# Nanobody variants against ribonuclease VapC

Target, bacterial ribonuclease VapC: MTLVDAGPLVALNYARDVHHEVAVATLDTLALPLLTTWPVLAEAMHLVGRVDGWASQRRLWRLVEEGHLETAAPSPAAVERMPKLMGKYADRPMDLGDASLVALAEERDERRIFTFDADFLVYRLGGRRAFEVVPD

Starting nanobody, numbered sequentially along the chain: QLQLVETGGGLVKPGGSLRLSCVVSGFTNSLATLAWVRQAPGKELEWVSSIWNFAGITYYEDSVKGRFTISTDNAKNTLYLQMSSLKPEDTAVYYCARWINGLGILSYWGQGTQVTVSS

Modelled complex:
């Protein structure tokens, strides 16, 4: 299953987004559902809400409702893991959304991520394994 | 299974208008791009227009911008191409297709609909 951060979710909504065409093309290569976390969805909802209001937020909700985007709340173990990750990567920095995705990826043994954020090339799963970042 | 049936072609004078329709049946991913492509006599298949239906974002080949309008009616499972200011160069068989970026048409199109622009 492929994880997704906020960047592609935003890019899919706007023709003027610099990543729009790449996001649409990349999505065609991926099996659905995509997997994300509630912190990431909150960030995505905030970002699209600032640009195009409810219309874009409604489109993101449709992805969830139709089963194209699966959402996960951080588990108790992930909540303990996330501040350790943010401390380890404080120099980037690592935000809460990124920490939640890394923790989820570790828990579910998922390594593939749909993102435009180069920091996912640096993050490690279980301290040693790289993400498989798409698009490459 | 995706099935696409095109209608609305015909003979029209230069400067005229036509509206093409494509009824889409079977499996349709709301996150797919739908497209119109065309093939003129003796020519290769050419992309004309696409719509990213999720966000309603439209794309056009340069020669048709401002003259053609792609749209969908989701209640009727129908894709449209409104063509205006038609030129002899627009003469072709027009196909409705699922567009995949960089790969062209990979899935399915019907028999097409003939558009002839002639005096």
């Amino acid at each position: 299953m492929t994880l997704v951060d906020a960047g592609p979710l935003v890019a899919l909504n706007y023709a003027r987004d610099v990543h729009h065409e790449v996001a649409v093309a990349t999505l065609d290569t991926l099996a659905l559902p995509l997997l994300t976390t509630w912190p990431v969805l909150a960030e995505a909802m905030h970002l699209v809400g600032r640009v195009d209001g409810w219309a874009s937020q409604r489109r993101l909700w449709r992805l969830v409702e139709e089963g194209h985007l699966e959402t996960a709340a951080p588990s108790p173990a992930a909540v303990e893991r996330m501040p350790k990750l943010m401390g380890k990567y404080a120099d980037r920095p690592m935000d809460l959304g990124d920490a939640s995705l890394v923790a989820l990826a570790e828990e579910r043994d998922e390594r593939r991520i749909f993102t435009f954020d180069a920091d996912f090339l640096v993050y490690r799963l279980g301290g040693r394994r790289a993400f498989e970042v798409v698009p490459d | 299974q995706l099935q696409l049936v095109e209608t609305g072609g015909g003979l029209v004078k230069p400067g005229g208008s036509l509206r093409l329709s494509c009824v889409v049946s079977g499996f349709t991913n709301s996150l797919a791009t739908l497209a119109w492509v065309r093939q003129a006599p003796g020519k290769e298949l050419e992309w004309v227009s696409s719509i990213w239906n999720f966000a309603g974002i439209t794309y056009y080949e340069d020669s048709v911008k401002g003259r053609f309008t792609i749209s969908t009616d989701n209640a009727k499972n129908t894709l449209y191409l409104q063509m205006s200011s038609l030129k002899p160069e627009d003469t072709a068989v027009y196909y409705c297709a699922r567009w995949i970026n960089g790969l062209g048409i990979l899935s399915y199109w019907g028999q097409g609909t003939q558009v002839t622009v002639s005096s």

All structures and binding outcomes here are computed predictions, not measurements.

## G102A

The nanobody's G102, in CDR3, has no steady contact with the target. The predicted effect of G102A is to leave binding about where it was. The added methyl group only grazes target A25, probably too lightly to matter, and the starting design remains the template.

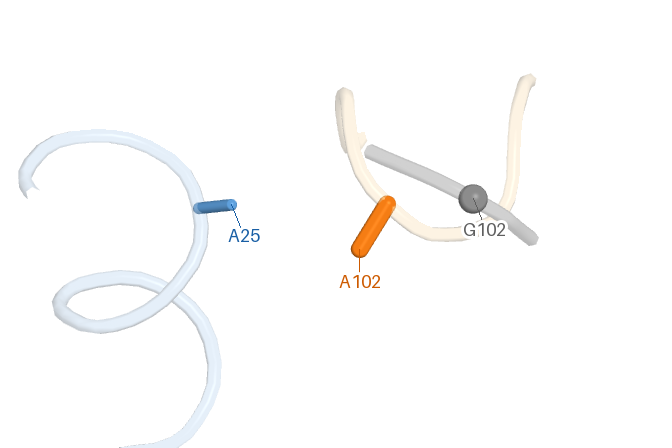
G102A beside target A25, with the old side chain gray, the new one orange and target residues blue. In every panel, a dashed line is a polar contact in that particular model; the text counts only contacts that most of the models share.

## W99R

W99R replaces a CDR3 tryptophan that just brushes target D28. The variant is predicted to bind about as well as the template. R99 forms a salt bridge with D28, but the neighboring nanobody residue R98 loses its own, so the changes may cancel. The mutation is not kept.

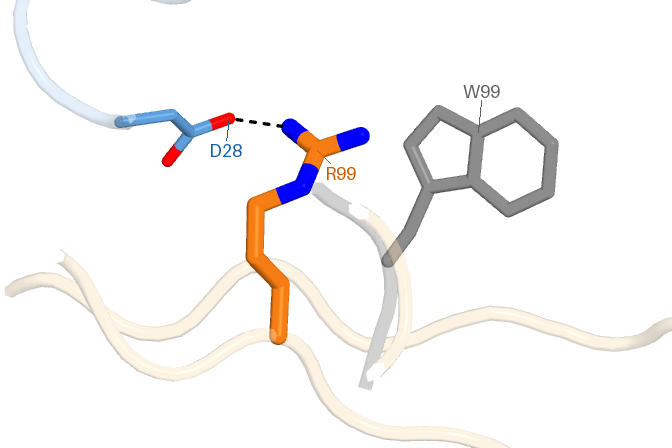
W99R with target D28, the old binder laid onto the new pose.

## I100N

I100N puts a polar amide in place of a CDR3 isoleucine that lightly touches target D28. Relative to the template, it strengthens the modelled association and is carried forward.

N100 itself still only skims D28. Its neighbor N101, however, now packs against target V24 and hydrogen-bonds to D28 through backbone and side chain. The benefit is probably indirect, with the loop settling into a better position.

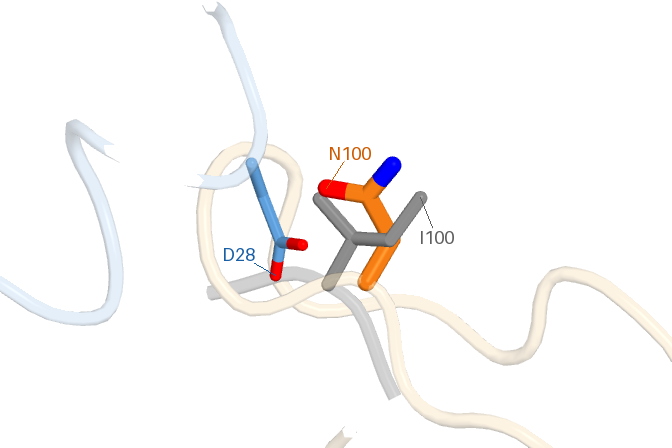
I100N with target D28.

## F54H

F54H changes a CDR2 phenylalanine that rests against target L12, N13, R59 and L63, all in helices. What it does is reduce predicted binding sharply, so F54 stays. The variant has no reliable pose from which to read contacts. Histidine is aromatic but smaller and more polar, and likely a poor partner for the leucines.

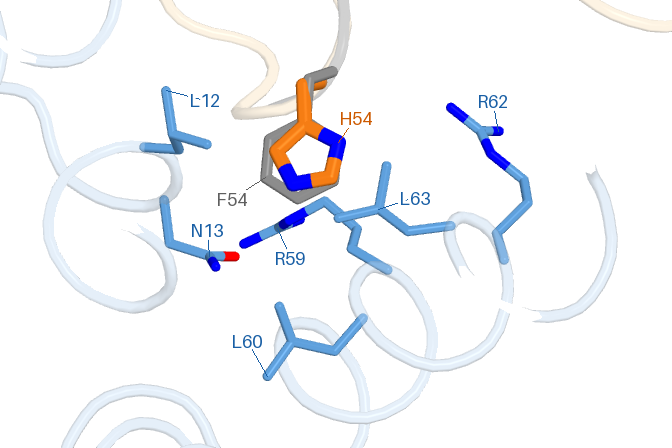
F54H laid onto the earlier design's pose, with target L12, N13, R59, L60, R62 and L63.

## G102A again

In the template carrying I100N, G102 lies in faint contact with target A25, D28 and T29. The G102A variant is a better predicted binder and becomes the template.

A102 touches the same residues just as faintly, so contacts do not explain the gain. Alanine restricts the backbone more than glycine and may steady a loop shape that I100N makes available.

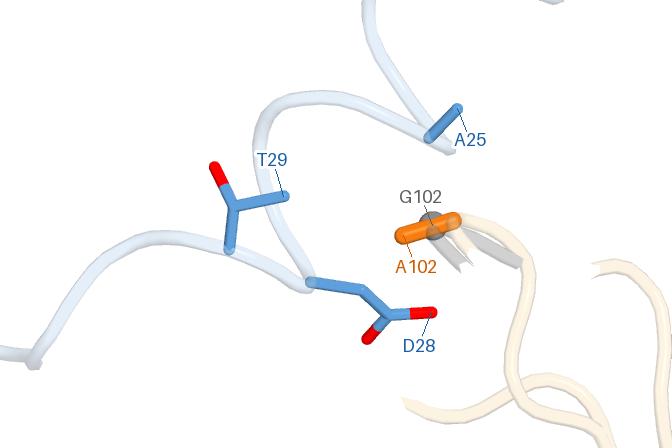
G102A with target A25, D28 and T29.

## F54V

F54V swaps the ring lying against target L12, N13, R59 and L63 for a branched aliphatic side chain. Relative to the template, it greatly weakens the computed association and is dropped. No dependable pose emerges. Valine is hydrophobic, but probably too short to span the surface that phenylalanine covers.

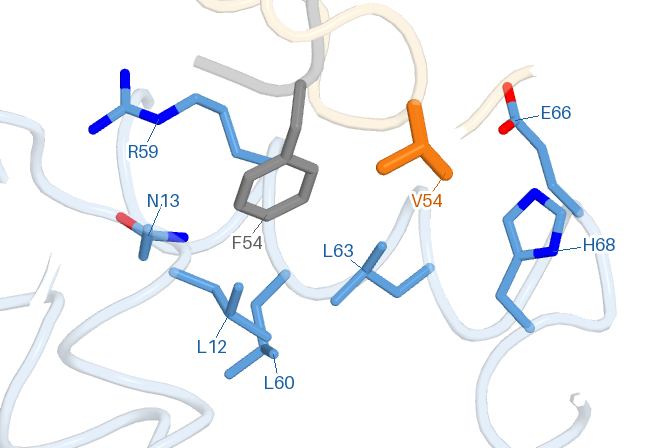
F54V with target L12, N13, R59, L60, L63, E66 and H68.

## N29F

The nanobody's N29, in CDR1, makes no lasting contact with the target. What N29F does is boost predicted binding, and it joins the template.

F29 has no lasting contact either. Elsewhere, nanobody A55 gains a backbone hydrogen bond to target R59 and nanobody N101 packs against target D28, while nanobody L31 leaves target L27. The phenylalanine may help organize the loops from within the nanobody.

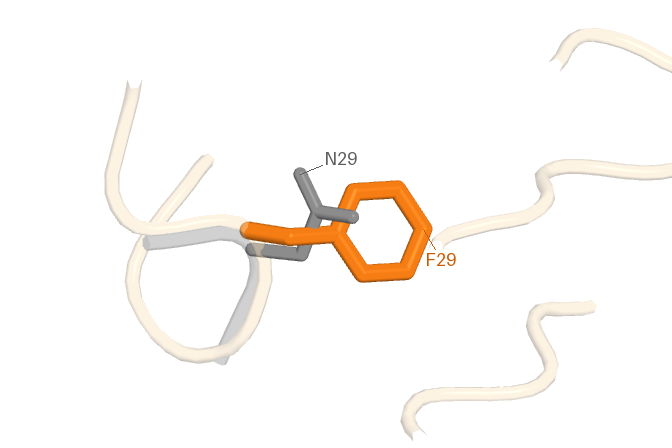
N29F, with no target residue close enough to be drawn.

## N101Y

N101, in CDR3, sits against target V24, A25 and D28, and hydrogen-bonds to D28 through backbone and side chain. The N101Y variant is a worse predicted binder than the template and is set aside.

Tyrosine keeps the backbone bond and the contacts with V24 and A25, but loses the side-chain bond and packing with D28. Its hydroxyl probably lies too far out to stand in for the short amide.

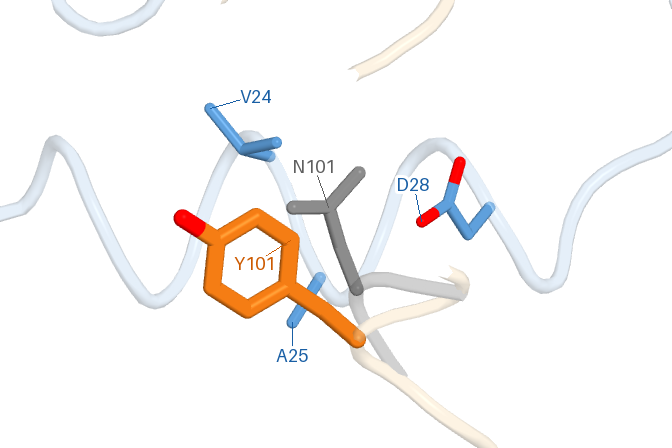
N101Y with target V24, A25 and D28.

## F54T

F54T places threonine where the CDR2 ring meets target L12, N13, R59 and L63. The modelled association is far weaker than that of the template, which stays unchanged. The variant cannot be placed on the target with confidence. A short, partly polar side chain presumably offers the leucines too little nonpolar surface.

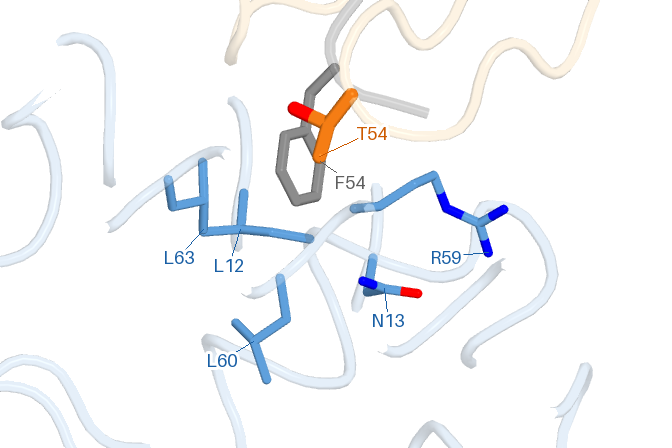
F54T with target L12, N13, R59, L60 and L63.

## N101F

N101F replaces the asparagine that lies along target V24, A25 and D28 and hydrogen-bonds to that aspartate. Its effect is to reduce predicted binding, so N101 stays.

Phenylalanine preserves the packing and the backbone bond, losing only the side-chain hydrogen bond to D28. Together with N101Y, this suggests that the bond is worth more here than added aromatic surface.

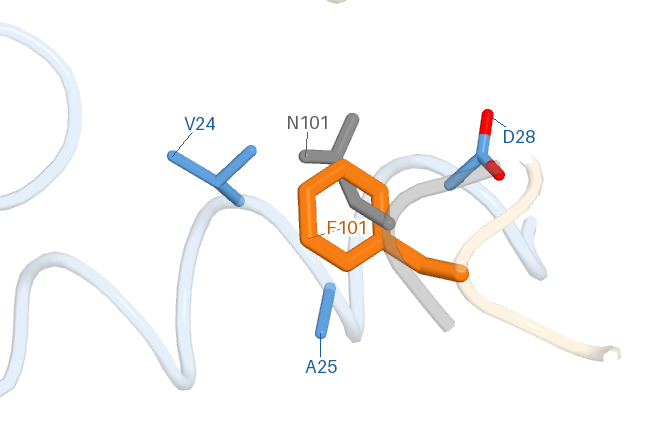
N101F with target V24, A25 and D28.

## W52Q

W52, in CDR2, packs against target L12, V24 and L27 and hydrogen-bonds to the L12 backbone. The W52Q variant is predicted to be a far worse binder than the template and is not kept.

Glutamine finds a hydrogen bond to target H20 but retains none of the tryptophan's contacts, and nanobody I57 loses its packing against target Y14. The indole likely suits this spot because it combines a broad nonpolar face with a hydrogen-bond donor.

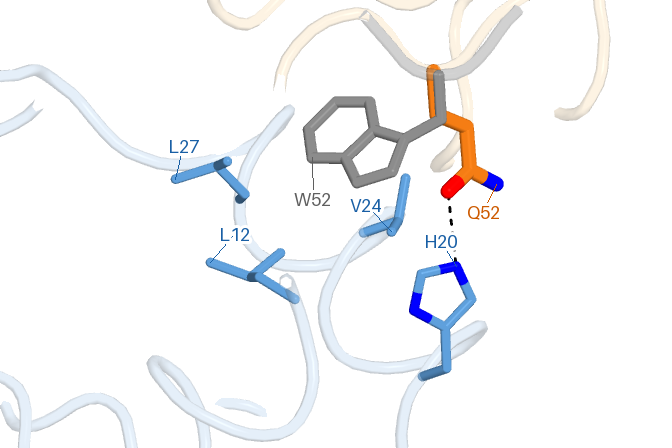
W52Q with target L12, H20, V24 and L27.

## W99Y

W99Y exchanges one aromatic residue for another at a CDR3 position that only grazes target D28. Relative to the template, it leaves the predicted association essentially unaltered and is not adopted. Y99 makes the same glancing contact, which suggests that neither ring contributes much to the interface.

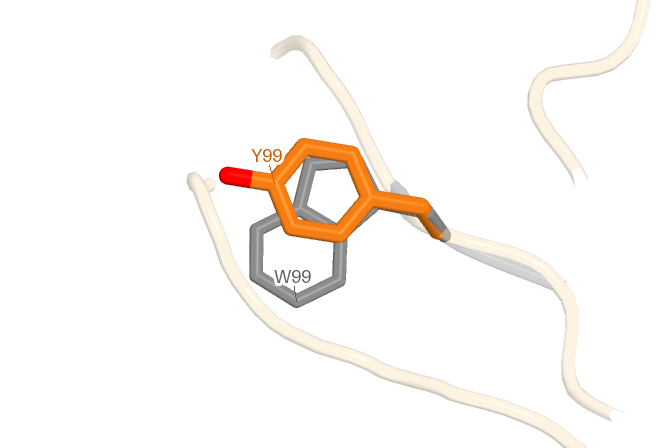
W99Y, with no target residue near enough to be shown.

## W99R again

W99 still brushes target D28 in the template, which now carries N29F, I100N and G102A. What W99R does here is boost predicted binding, and it is carried forward.

R99 only skims D28, and this time nanobody R98 keeps its salt bridge, although nanobody N101 loses its packing against target A25. No new contact explains the gain. Extra positive charge near the aspartate may help when it does not displace R98.

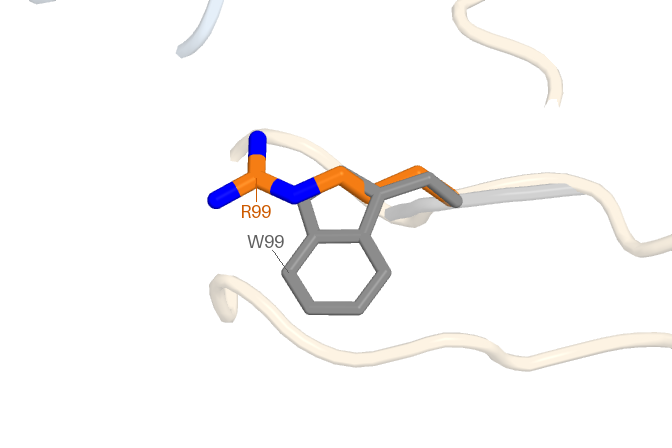
W99R, with no target residue close enough to be drawn.

## F54L

F54L substitutes leucine for the ring that contacts target L12, N13, R59 and L63. The variant is a worse predicted binder than the template and is dropped, though it suffers less than the histidine, valine and threonine variants.

L54 still reaches target L12 and L63 but gives up N13 and R59, and nanobody A55 loses its backbone bond to R59. Leucine seems to supply the hydrophobic core of the contact without the ring's breadth.

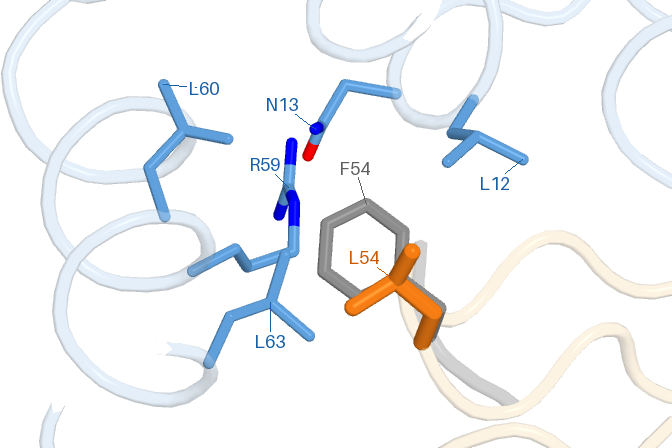
F54L with target L12, N13, R59, L60 and L63.

## N101A

N101A puts a methyl side chain where asparagine packs against target V24 and D28 and hydrogen-bonds to the latter. Relative to the template, it greatly weakens the predicted association and is not kept.

A101 packs only against target A25, and even the backbone bond to D28, which the aromatic replacements preserve, disappears. Nanobody T28 gains contact with target L32, while nanobody A55 loses its bond to target R59. Losing this position's whole hold on D28 probably explains the larger penalty.

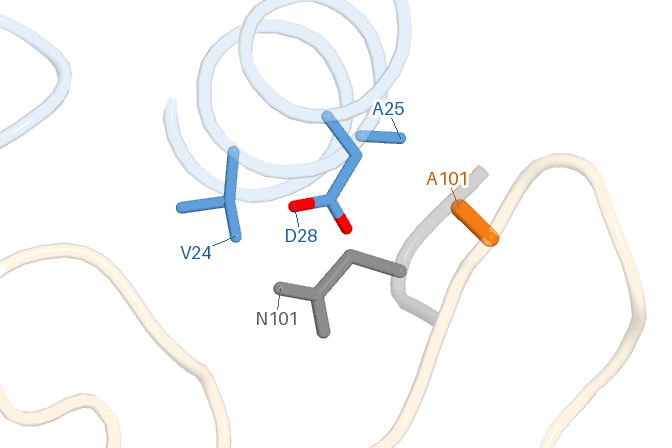
N101A with target V24, A25 and D28.

## F54Q

F54Q brings a flexible amide to the CDR2 position facing target L12, N13, R59 and L63. Its effect is a steep fall in predicted binding, and the template stands. There is no trustworthy pose to inspect, but length without a nonpolar face appears insufficient here.

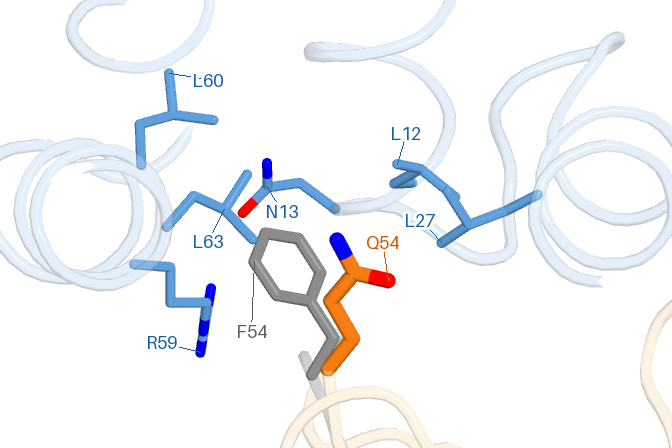
F54Q laid onto the earlier design's pose, with target L12, N13, L27, R59, L60 and L63.

## The resulting design and what VapC wants

The best design carries N29F, W99R, I100N and G102A. It is predicted to bind far better than the start, and its interface is modelled with confidence.

Final sequence: QLQLVETGGGLVKPGGSLRLSCVVSGFTFSLATLAWVRQAPGKELEWVSSIWNFAGITYYEDSVKGRFTISTDNAKNTLYLQMSSLKPEDTAVYYCARRNNALGILSYWGQGTQVTVSS

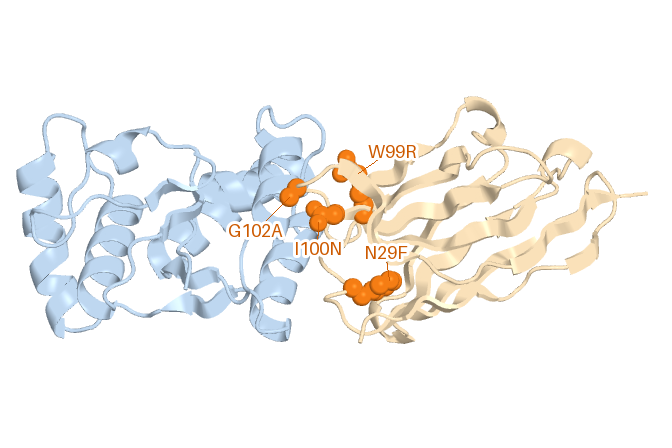
The whole final complex, with the target pale blue, the nanobody pale orange and side chains that differ from the start as orange spheres.

The predictions favor large aromatic side chains in CDR2: W52 against target L12 and V24, and F54 across target L12, N13, R59 and L63. In CDR3 they favor asparagine at 101, hydrogen-bonded to target D28 alongside the salt bridge from R98. Nanobody T28, S30, L31, A55 and I57 complete the interface, though these positions, like R98, are not varied.

Around that core, the favored residues are F29, R99, N100 and A102, which have little or no direct contact and probably act through loop shape or charge. Context matters, since R99 and A102 improve predicted binding only in templates that carry other mutations. The predictions argue against smaller or polar residues at 54, glutamine at 52, and replacements at 101 that give up the side-chain hydrogen bond to target D28.